# Designing a minibinder against a Pseudomonadota phosphoribosyltransferase

Target sequence: MSLHRHLSLTTPHGHLHGTLDLPEQPRGLVLLARSHHAPVDTTIAANLAARGHAMLVMELLTAQEAQFSDATQNVPRLATRLIEILDLIRHDGDMQDLQLAIFATGDVTPAAIRCAAQRDTQVKVLACHGGLIDRAGGQALELLSAPLLLIFDHEDTLAQTAAQRAGARLRCLHETRVLGPGEDPVLRVAAWFSLHIPR

Starting binder: MLTKEQREKVAEKLQEYDPDQIDAVVEFADAVYLKKDETDDPEEFKEYVKDEIKKFKKKAEEINEEFLKFLEENL

Modelled complex:
Amino acid sequence: MSLHRHLSLTTPHGHLHGTLDLPEQPRGLVLLARSHHAPVDTTIAANLAARGHAMLVMELLTAQEAQFSDATQNVPRLATRLIEILDLIRHDGDMQDLQLAIFATGDVTPAAIRCAAQRDTQVKVLACHGGLIDRAGGQALELLSAPLLLIFDHEDTLAQTAAQRAGARLRCLHETRVLGPGEDPVLRVAAWFSLHIPR
Amino acid sequence: MLTKEQREKVAEKLQEYDPDQIDAVVEFADAVYLKKDETDDPEEFKEYVKDEIKKFKKKAEEINEEFLKFLEENL
């Protein structure tokens, strides 16, 4: 029987809300790491769920914080919140035994890299769509051990340039893919996760 | 508080610096945001930022002055 749960994480600045969709025999757990108002996550969530993954979607900003257009620039706050979510996963009876993948998008991607570098035994694979990933900082880039997929829209030249700079520091297995016009990243993410989460 | 256009300008300026200078920028930004989250006192925050700008300049001898002014105006 599939399970749908609502979750809440309390922070000093308020509550972060999320949902867990758990199939009967989950292949692995995917954390969708996004800002409060990232509208495309539902398509990716549905596609990954169709491939048998459990899906955790958590807010990284409170409702008040999300009113500020630059709230995602506070990389230390986002990284701390991702670590707290990983602690929640580790102590949750429905999630704790699942192999963890993170899919991060946009401005969240530097924090996701820091989080995955810090939790190298917990995070099995990481995929990032967009974002200025060199803002993760050299230490996190060098310590990251999870296989990393970097995906960029072809017109996003600033993010691609940041990834080229970051590539000099990365020591993990990593690949970069530039999407053609209209190309959907979800198939590349799903293939990457299937490759690095063994059955 | 950075808009989309301001973030893009920051990324363009960062293309002019080597990885070690980018790390100094990241350390500065982290320190400022951590202090902003820690304190409610605007005068304490302003004094902290002034001190961090001095440290940043010592670490990154060739940081673009336009980028430094951008940070001071928006943090």

All structures and binding outcomes here are predictions, with no measured affinities behind them.

## Helix 2 and its neighboring loops

Q: Binder Pro19, near the start of helix 2, rests against target Arg169, while loop residue Asp40 has no lasting target contact. What does P19E/D40G do?

A: Computed binding goes up sharply, making this the best design so far. Glu19 still packs against Arg169, but the binder shifts, and its Arg7, Glu8 and Gln15 lose their contacts. An acid may suit this arginine-rich area, although no salt bridge appears and neither mutation is tested alone.

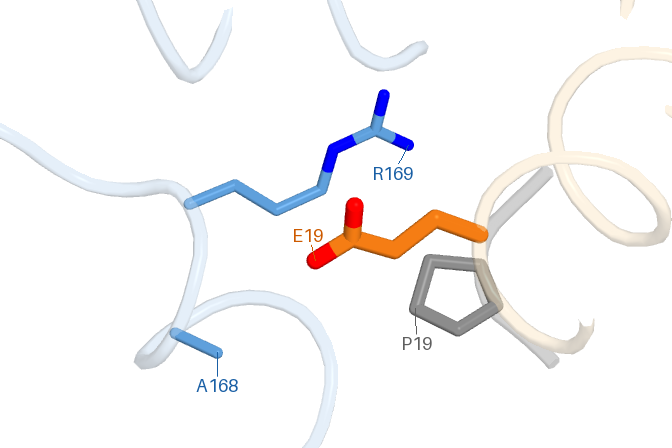
P19E near target Ala168 and Arg169, with the old side chain in gray, the new one in orange and target residues in blue. The close-ups each come from a single predicted structure, whose polar contacts are dashed; only those that persist from model to model count as bonds in the text.

Q: Binder Ile22 packs against target Asp134 and Arg165. Binder Asp23 hydrogen-bonds to the backbone of target Gly138 and forms a salt bridge with target Arg169. How does I22Q/D23S fare?

A: It is predicted to be very harmful. The binder cannot be placed reliably, so its new contacts are unknown. Giving up a hydrophobic side chain and a charge pair together may be too costly.

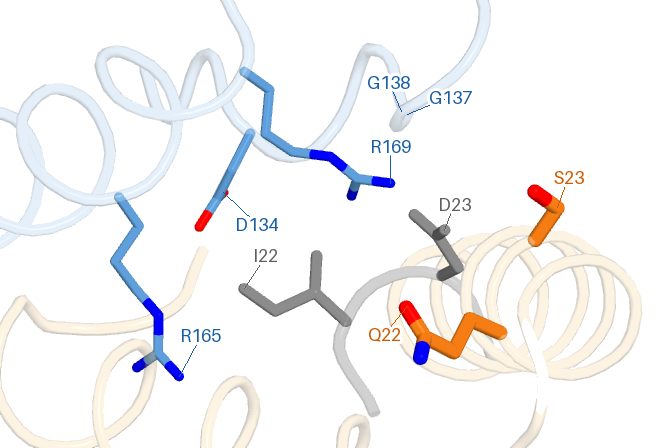
I22Q/D23S laid onto the earlier pose, near target Asp134, Gly138, Arg165 and Arg169.

Q: Binder Leu34 sits on target Pro76, while Thr3 in the opening loop and Phe70 in helix 4 make no steady target contact. What follows from T3S/L34I/F70M?

A: Computed binding goes down. Ile34 still sits on Pro76 and the other two stay off the target, so the contacts leave the drop unexplained.

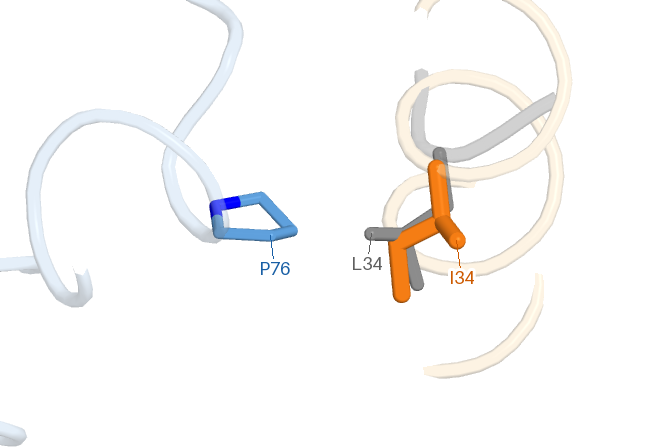
L34I beside target Pro76.

Q: Binder Glu19 lies against target Arg169, and binder Asp30 pairs with target Arg114. Binder Asp30 and Leu34 both rest on target Pro76, while loop residue Asp18 has no stable partner. What about D18G/E19R/D30A/L34Q?

A: Computed binding goes down steeply, and no trustworthy pose emerges. Removing three acids and adding an arginine plausibly clashes with the positive target surface, but the blame cannot be divided.

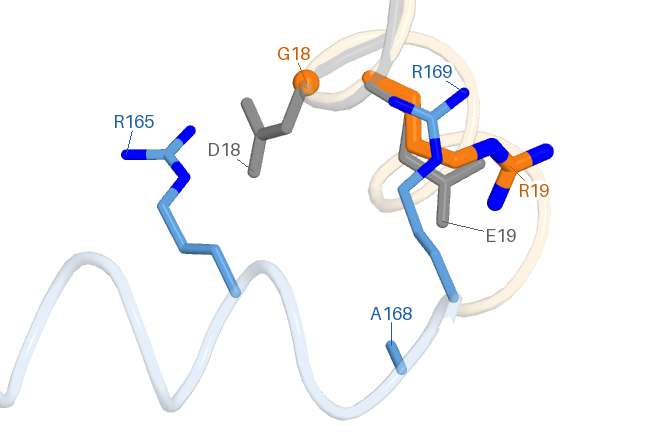
D18G/E19R laid onto the earlier pose, near target Arg165, Ala168 and Arg169.

## The middle and end of helix 2

Q: Binder Val26 packs against target Arg135 and Gly137. Binder Lys4 and Ala29 have no steady target contacts. What does K4E/V26N/A29M bring?

A: The variant is predicted to be helpful and becomes the best design so far. Asn26 keeps the Arg135 contact and hydrogen-bonds to the backbone of target Asp134. Met29 also reaches Arg135, binder Asp30 gains a salt bridge to it, and Glu4 stays clear. Surrounding this arginine with polar and nonpolar partners may account for the gain.

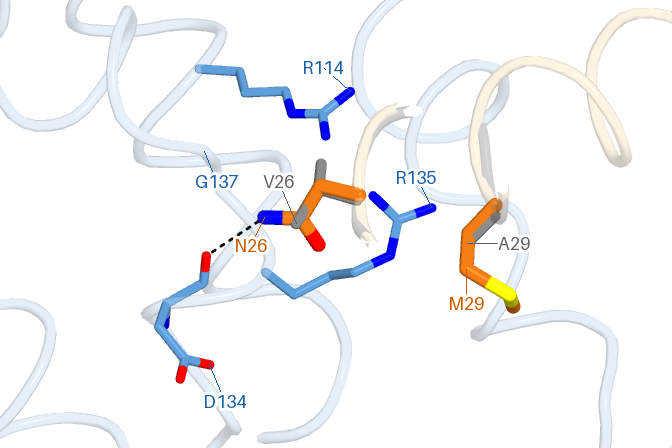
V26N/A29M near target Arg114, Asp134, Arg135 and Gly137.

Q: Binder Leu34 touches target Pro76, and binder Lys36 forms a salt bridge with target Asp70. How does L34I/K36R compare?

A: Computed binding goes up, and both mutations are carried forward. Both contacts persist, and binder Tyr33 gains a hydrogen bond to Asp70. Arginine's broad charged group may help organize this site. L34I has now appeared in both a loss and a gain, so its own effect is unclear.

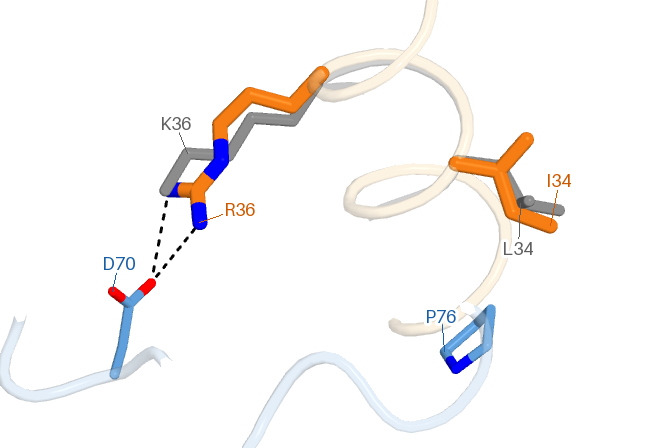
L34I/K36R with target Asp70 and Pro76.

## Around helices 1 and 2

Q: In helix 1, binder Gln15 grazes target Arg165 and Ala168. Binder Thr3 and Glu8 have no lasting contacts. What happens with T3S/E8K/Q15A?

A: It is predicted to be harmless, with about the same computed binding, and is not kept. None of the new residues holds onto the target, so there was probably little to lose.

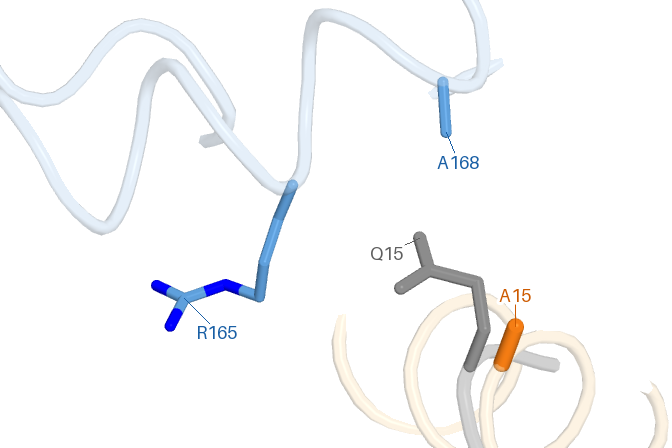
Q15A near target Arg165 and Ala168.

Q: Binder Asp20 and Val25 lie in helix 2, and neither steadily touches the target. What is the effect of D20N/V25F?

A: The pair is predicted to be strongly harmful. Neither new residue engages the target, so the contacts offer no explanation. A bulky phenylalanine might disturb the binder's own packing, or the lost negative charge might matter.

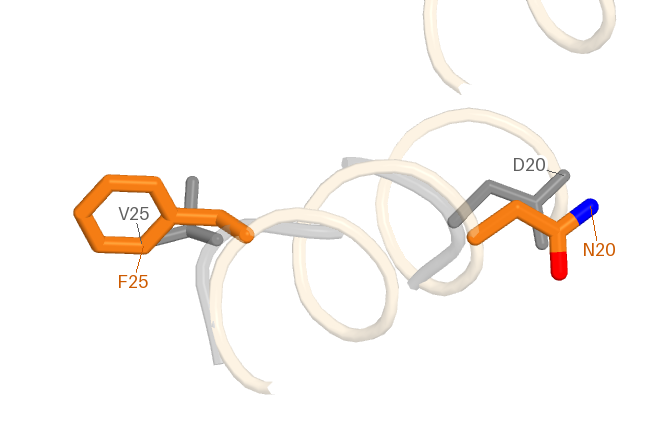
D20N/V25F, with no target residue close enough to be drawn.

## Tyr33 and the target's loop

Q: Binder Met29 leans on target Arg135. Binder Tyr33 hydrogen-bonds to target Asp70 and packs against target Gln73 and Asn74. How does M29S/Y33F do?

A: Computed binding goes down a long way. Ser29 hardly reaches Arg135, and Phe33 keeps the packing but lacks the hydroxyl that bonds to Asp70. Either loss could be responsible.

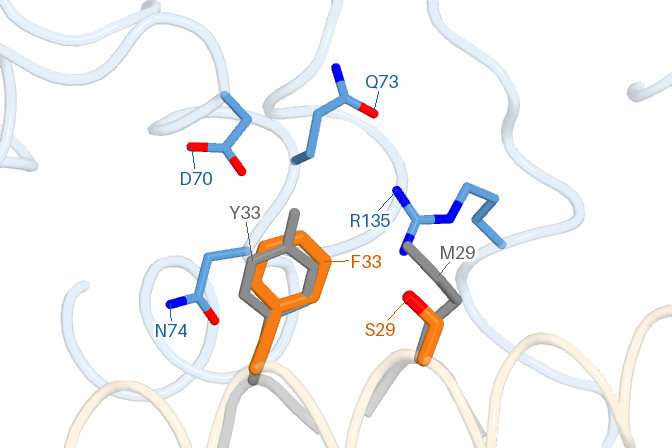
M29S/Y33F near target Asp70, Gln73, Asn74 and Arg135.

Q: With binder Glu19 against target Arg169 and binder Tyr33 on target Asp70, Gln73 and Asn74, what does E19D/Y33L do?

A: This variant is predicted to be harmful. Asp19 keeps its contact, while Leu33 retains the packing and adds a backbone hydrogen bond to Asn74, but loses the bond to Asp70. Binder Arg36 gains hydrogen bonds, yet binder Asp37 loses its salt bridge to target Arg77. The new bonds apparently do not make up for the old.

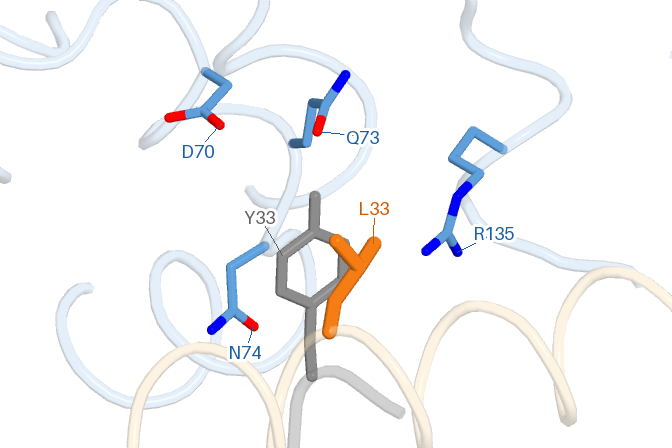
Y33L near target Asp70, Gln73, Asn74 and Arg135.

## The side facing target Arg165

Q: Binder Glu19 packs against target Arg169, and binder Ile22 now only brushes target Asp134 and Arg165. What comes of E19P/I22L?

A: Computed binding goes down sharply. The pose shifts, the restored Pro19 has no steady contact, and Leu22 just skims Asp134. Losing the acid near Arg169 may contribute, as may the change of shape at 22.

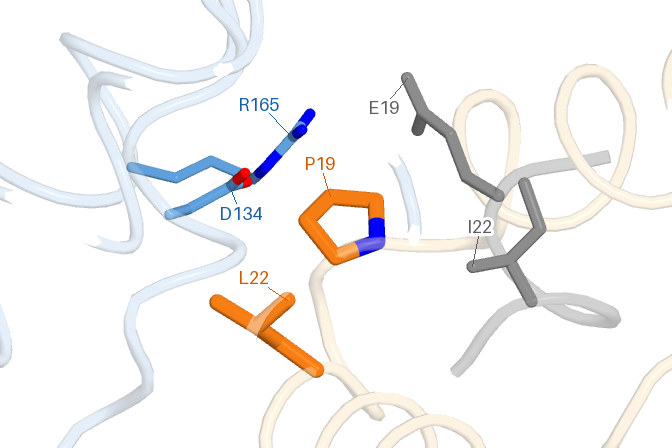
E19P/I22L near target Asp134 and Arg165, with the old binder laid onto the new pose.

Q: Binder Arg7 in helix 1 and Asn64 in a loop lack steady target contacts. What if they change along with the same Glu19 and Ile22, in R7I/E19P/I22L/N64P?

A: The combination is predicted to be harmful, though less so than E19P/I22L alone. In a shifted pose, Ile7 packs against target Asp70 and Gln73, and the binder's first two residues reach target Phe68 and Ser69. Leu22 packs on target Asp134 and Arg165, while Pro19 grazes target Arg169. Pro64 makes no contact, so Ile7 is the likelier source of the partial recovery.

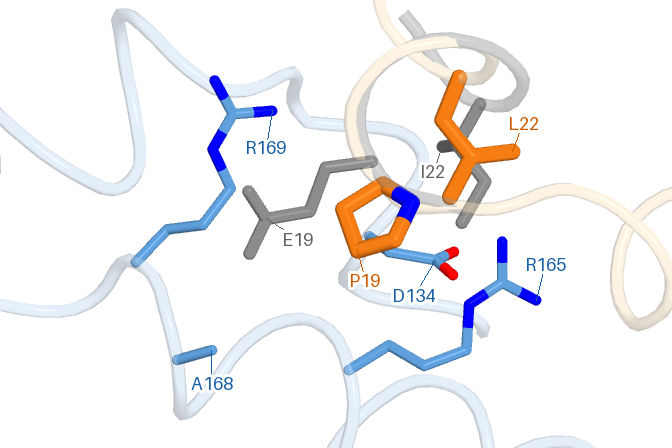
E19P/I22L near target Asp134, Arg165, Ala168 and Arg169.

Q: Binder Gln15 lightly touches target Arg165 and Ala168, while Arg7 and loop residues Tyr17 and Glu62 have no stable target partners. How does R7I/Q15A/Y17F/E62G fare?

A: It is predicted to be helpful and becomes the best design so far. Ile7 again packs against target Asp70 and Gln73, and binder Met1 and Leu2 settle onto target residues 68 to 70. Ala15's backbone hydrogen-bonds to Arg165, Phe17 grazes that arginine, and Gly62 stays away.

Binder Asp23 loses its bond to target Gly138, and binder Asp30 its bridge to target Arg135. Since Q15A earlier came with no gain, anchoring through Ile7 is an attractive explanation, though an unproven one.

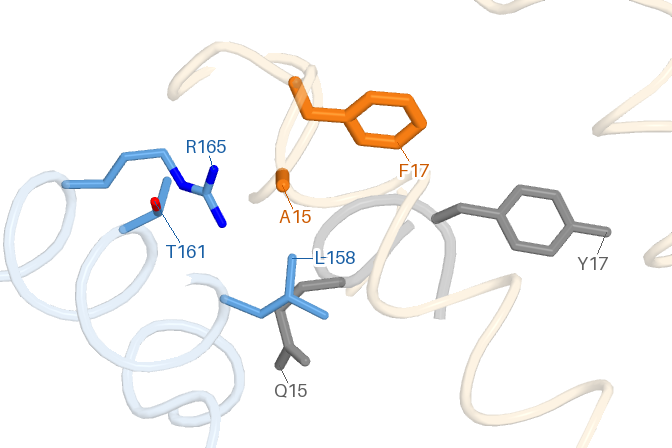
Q15A/Y17F near target Leu158, Thr161 and Arg165, with the old binder laid onto the new pose.

## Polar contacts across the interface

Q: Binder Ala11 brushes target Leu132 and Leu158, and binder Ala15 bonds to target Arg165. Binder Tyr33 covers target Asp70, Gln73 and Asn74, while binder Asp37 bonds to target Asn74 and Arg77. What does A11L/A15G/Y33Q/D37E do?

A: Computed binding goes down heavily. Leu11 packs against target Leu132 and Arg135, Gln33 makes several hydrogen bonds, and Glu37 keeps both partners. However, Gly15 loses the backbone bond, the binder's N-terminus loosens, and binder Glu4 approaches the like charge of target Asp107. Extra hydrogen bonds may not replace the fit of the tyrosine ring, and glycine may weaken helix 1.

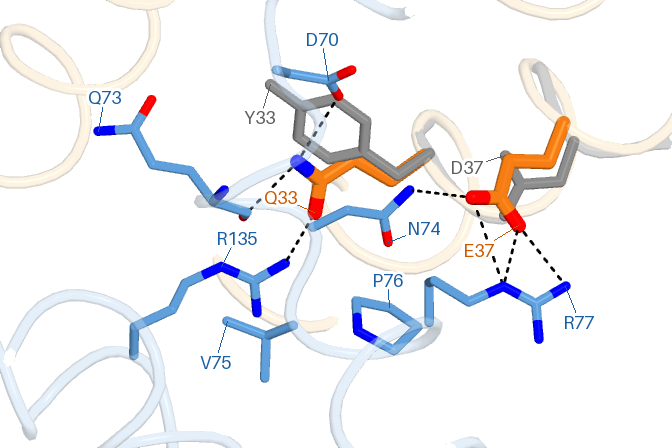
Y33Q/D37E near target Asp70, Gln73, Asn74, Arg77 and Arg135.

Q: Binder Ala15 has a backbone bond to target Arg165, and binder Asp30 rests on target Pro76 while pairing with target Arg114. What is the result of A15N/D30G?

A: The prediction is that it is very harmful. Asn15 hydrogen-bonds to Arg165, but binder Leu14 loses its own backbone bond there. Gly30 scarcely touches Pro76 and cannot form the salt bridge. Both variants lacking Asp30 fare badly, suggesting that this acid matters, though neither isolates it.

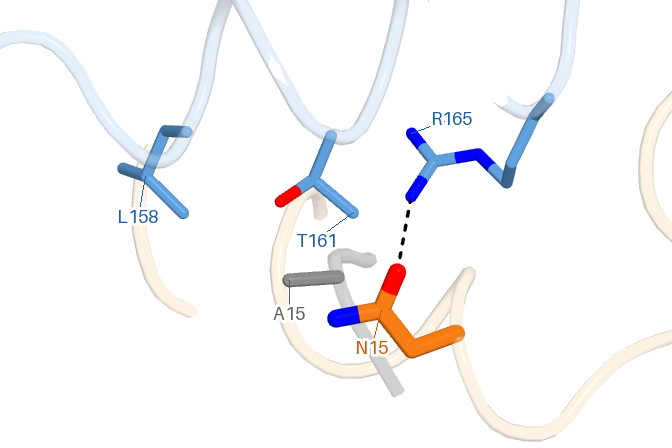
A15N near target Leu158, Thr161 and Arg165.

Q: Binder Thr3 grazes target Ser69, and binder Asp23 forms a salt bridge with target Arg169. How does T3H/D23A turn out?

A: It is predicted to be harmless but brings no clear gain, and is set aside. His3 hydrogen-bonds to Ser69, while Ala23 loses contact. Either the changes offset each other or this bridge is dispensable here.

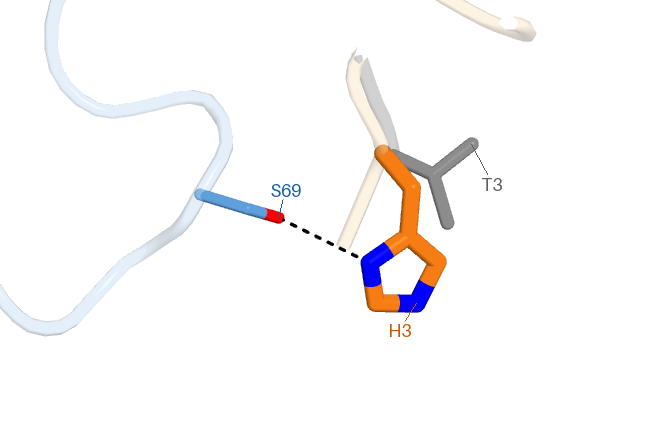
T3H beside target Ser69.

Q: Binder Met1 and Arg36 both touch target Phe68 and Asp70, with Arg36 forming a salt bridge. Binder Asn26 hydrogen-bonds to target Asp134 and Arg135. What about M1I/N26L/R36G?

A: Computed binding goes down by a wide margin, and the pose shifts. Leu26 packs against Arg135 without hydrogen bonds, and Gly36 makes no contact. Ile1 has only a backbone bond to Asp70, and binder Leu2 lets go. Weakening two polar sites at once probably outweighs the packing that helix 1 gains.

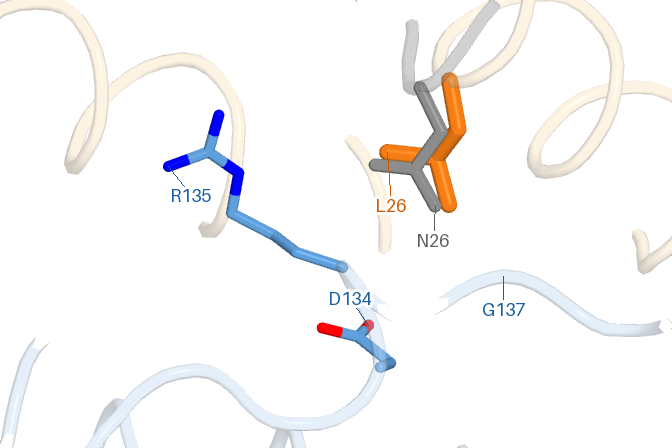
N26L near target Asp134, Arg135 and Gly137.

## What this target wants

The overall best design combines P19E/D40G, K4E/V26N/A29M, L34I/K36R and R7I/Q15A/Y17F/E62G. Its modelled interface is confident, and its computed binding is far above that of the start.

Final binder: MLTEEQIEKVAEKLAEFDEDQIDAVNEFMDAVYIKRDETGDPEEFKEYVKDEIKKFKKKAEGINEEFLKFLEENL

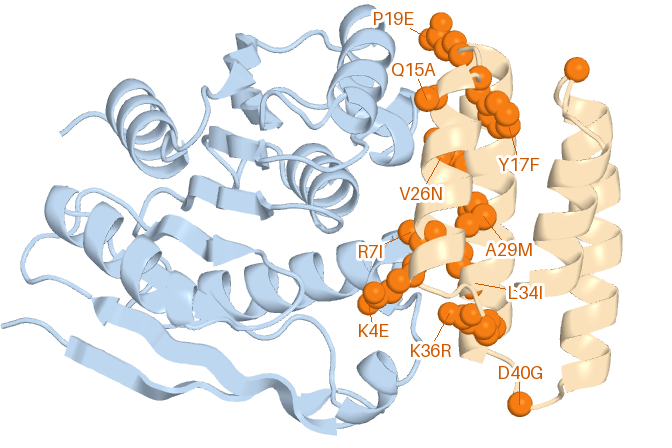
The final complex, with the target in pale blue, the binder in pale orange and side chains that differ from the start as orange spheres.

The predictions favor an acidic helix 2 facing the target's arginines: binder Asp30 at target Arg114, binder Asp37 at target Arg77, and glutamate at binder position 19. Binder Asp23 pairs with target Arg169 but seems more negotiable. Mid-helix, they favor a small amide, Asn26, bonding to target Asp134 and Arg135, with the long Met29 nearby and hydrophobic residues at binder positions 22 and 34.

Around target Asp70, they favor a ring with a hydroxyl at binder position 33, arginine at 36, isoleucine at 7 and a closely held N-terminus. Binder Leu14 and Ala15 meet target Arg165 through their backbones.

Changes to avoid include stripping several acids, replacing Tyr33, putting glycine at binder positions 15, 30 or 36, and D20N/V25F, despite its distance from the target. Because every variant combines mutations, these preferences are inferences about single positions, and new contacts alone do not guarantee better computed binding.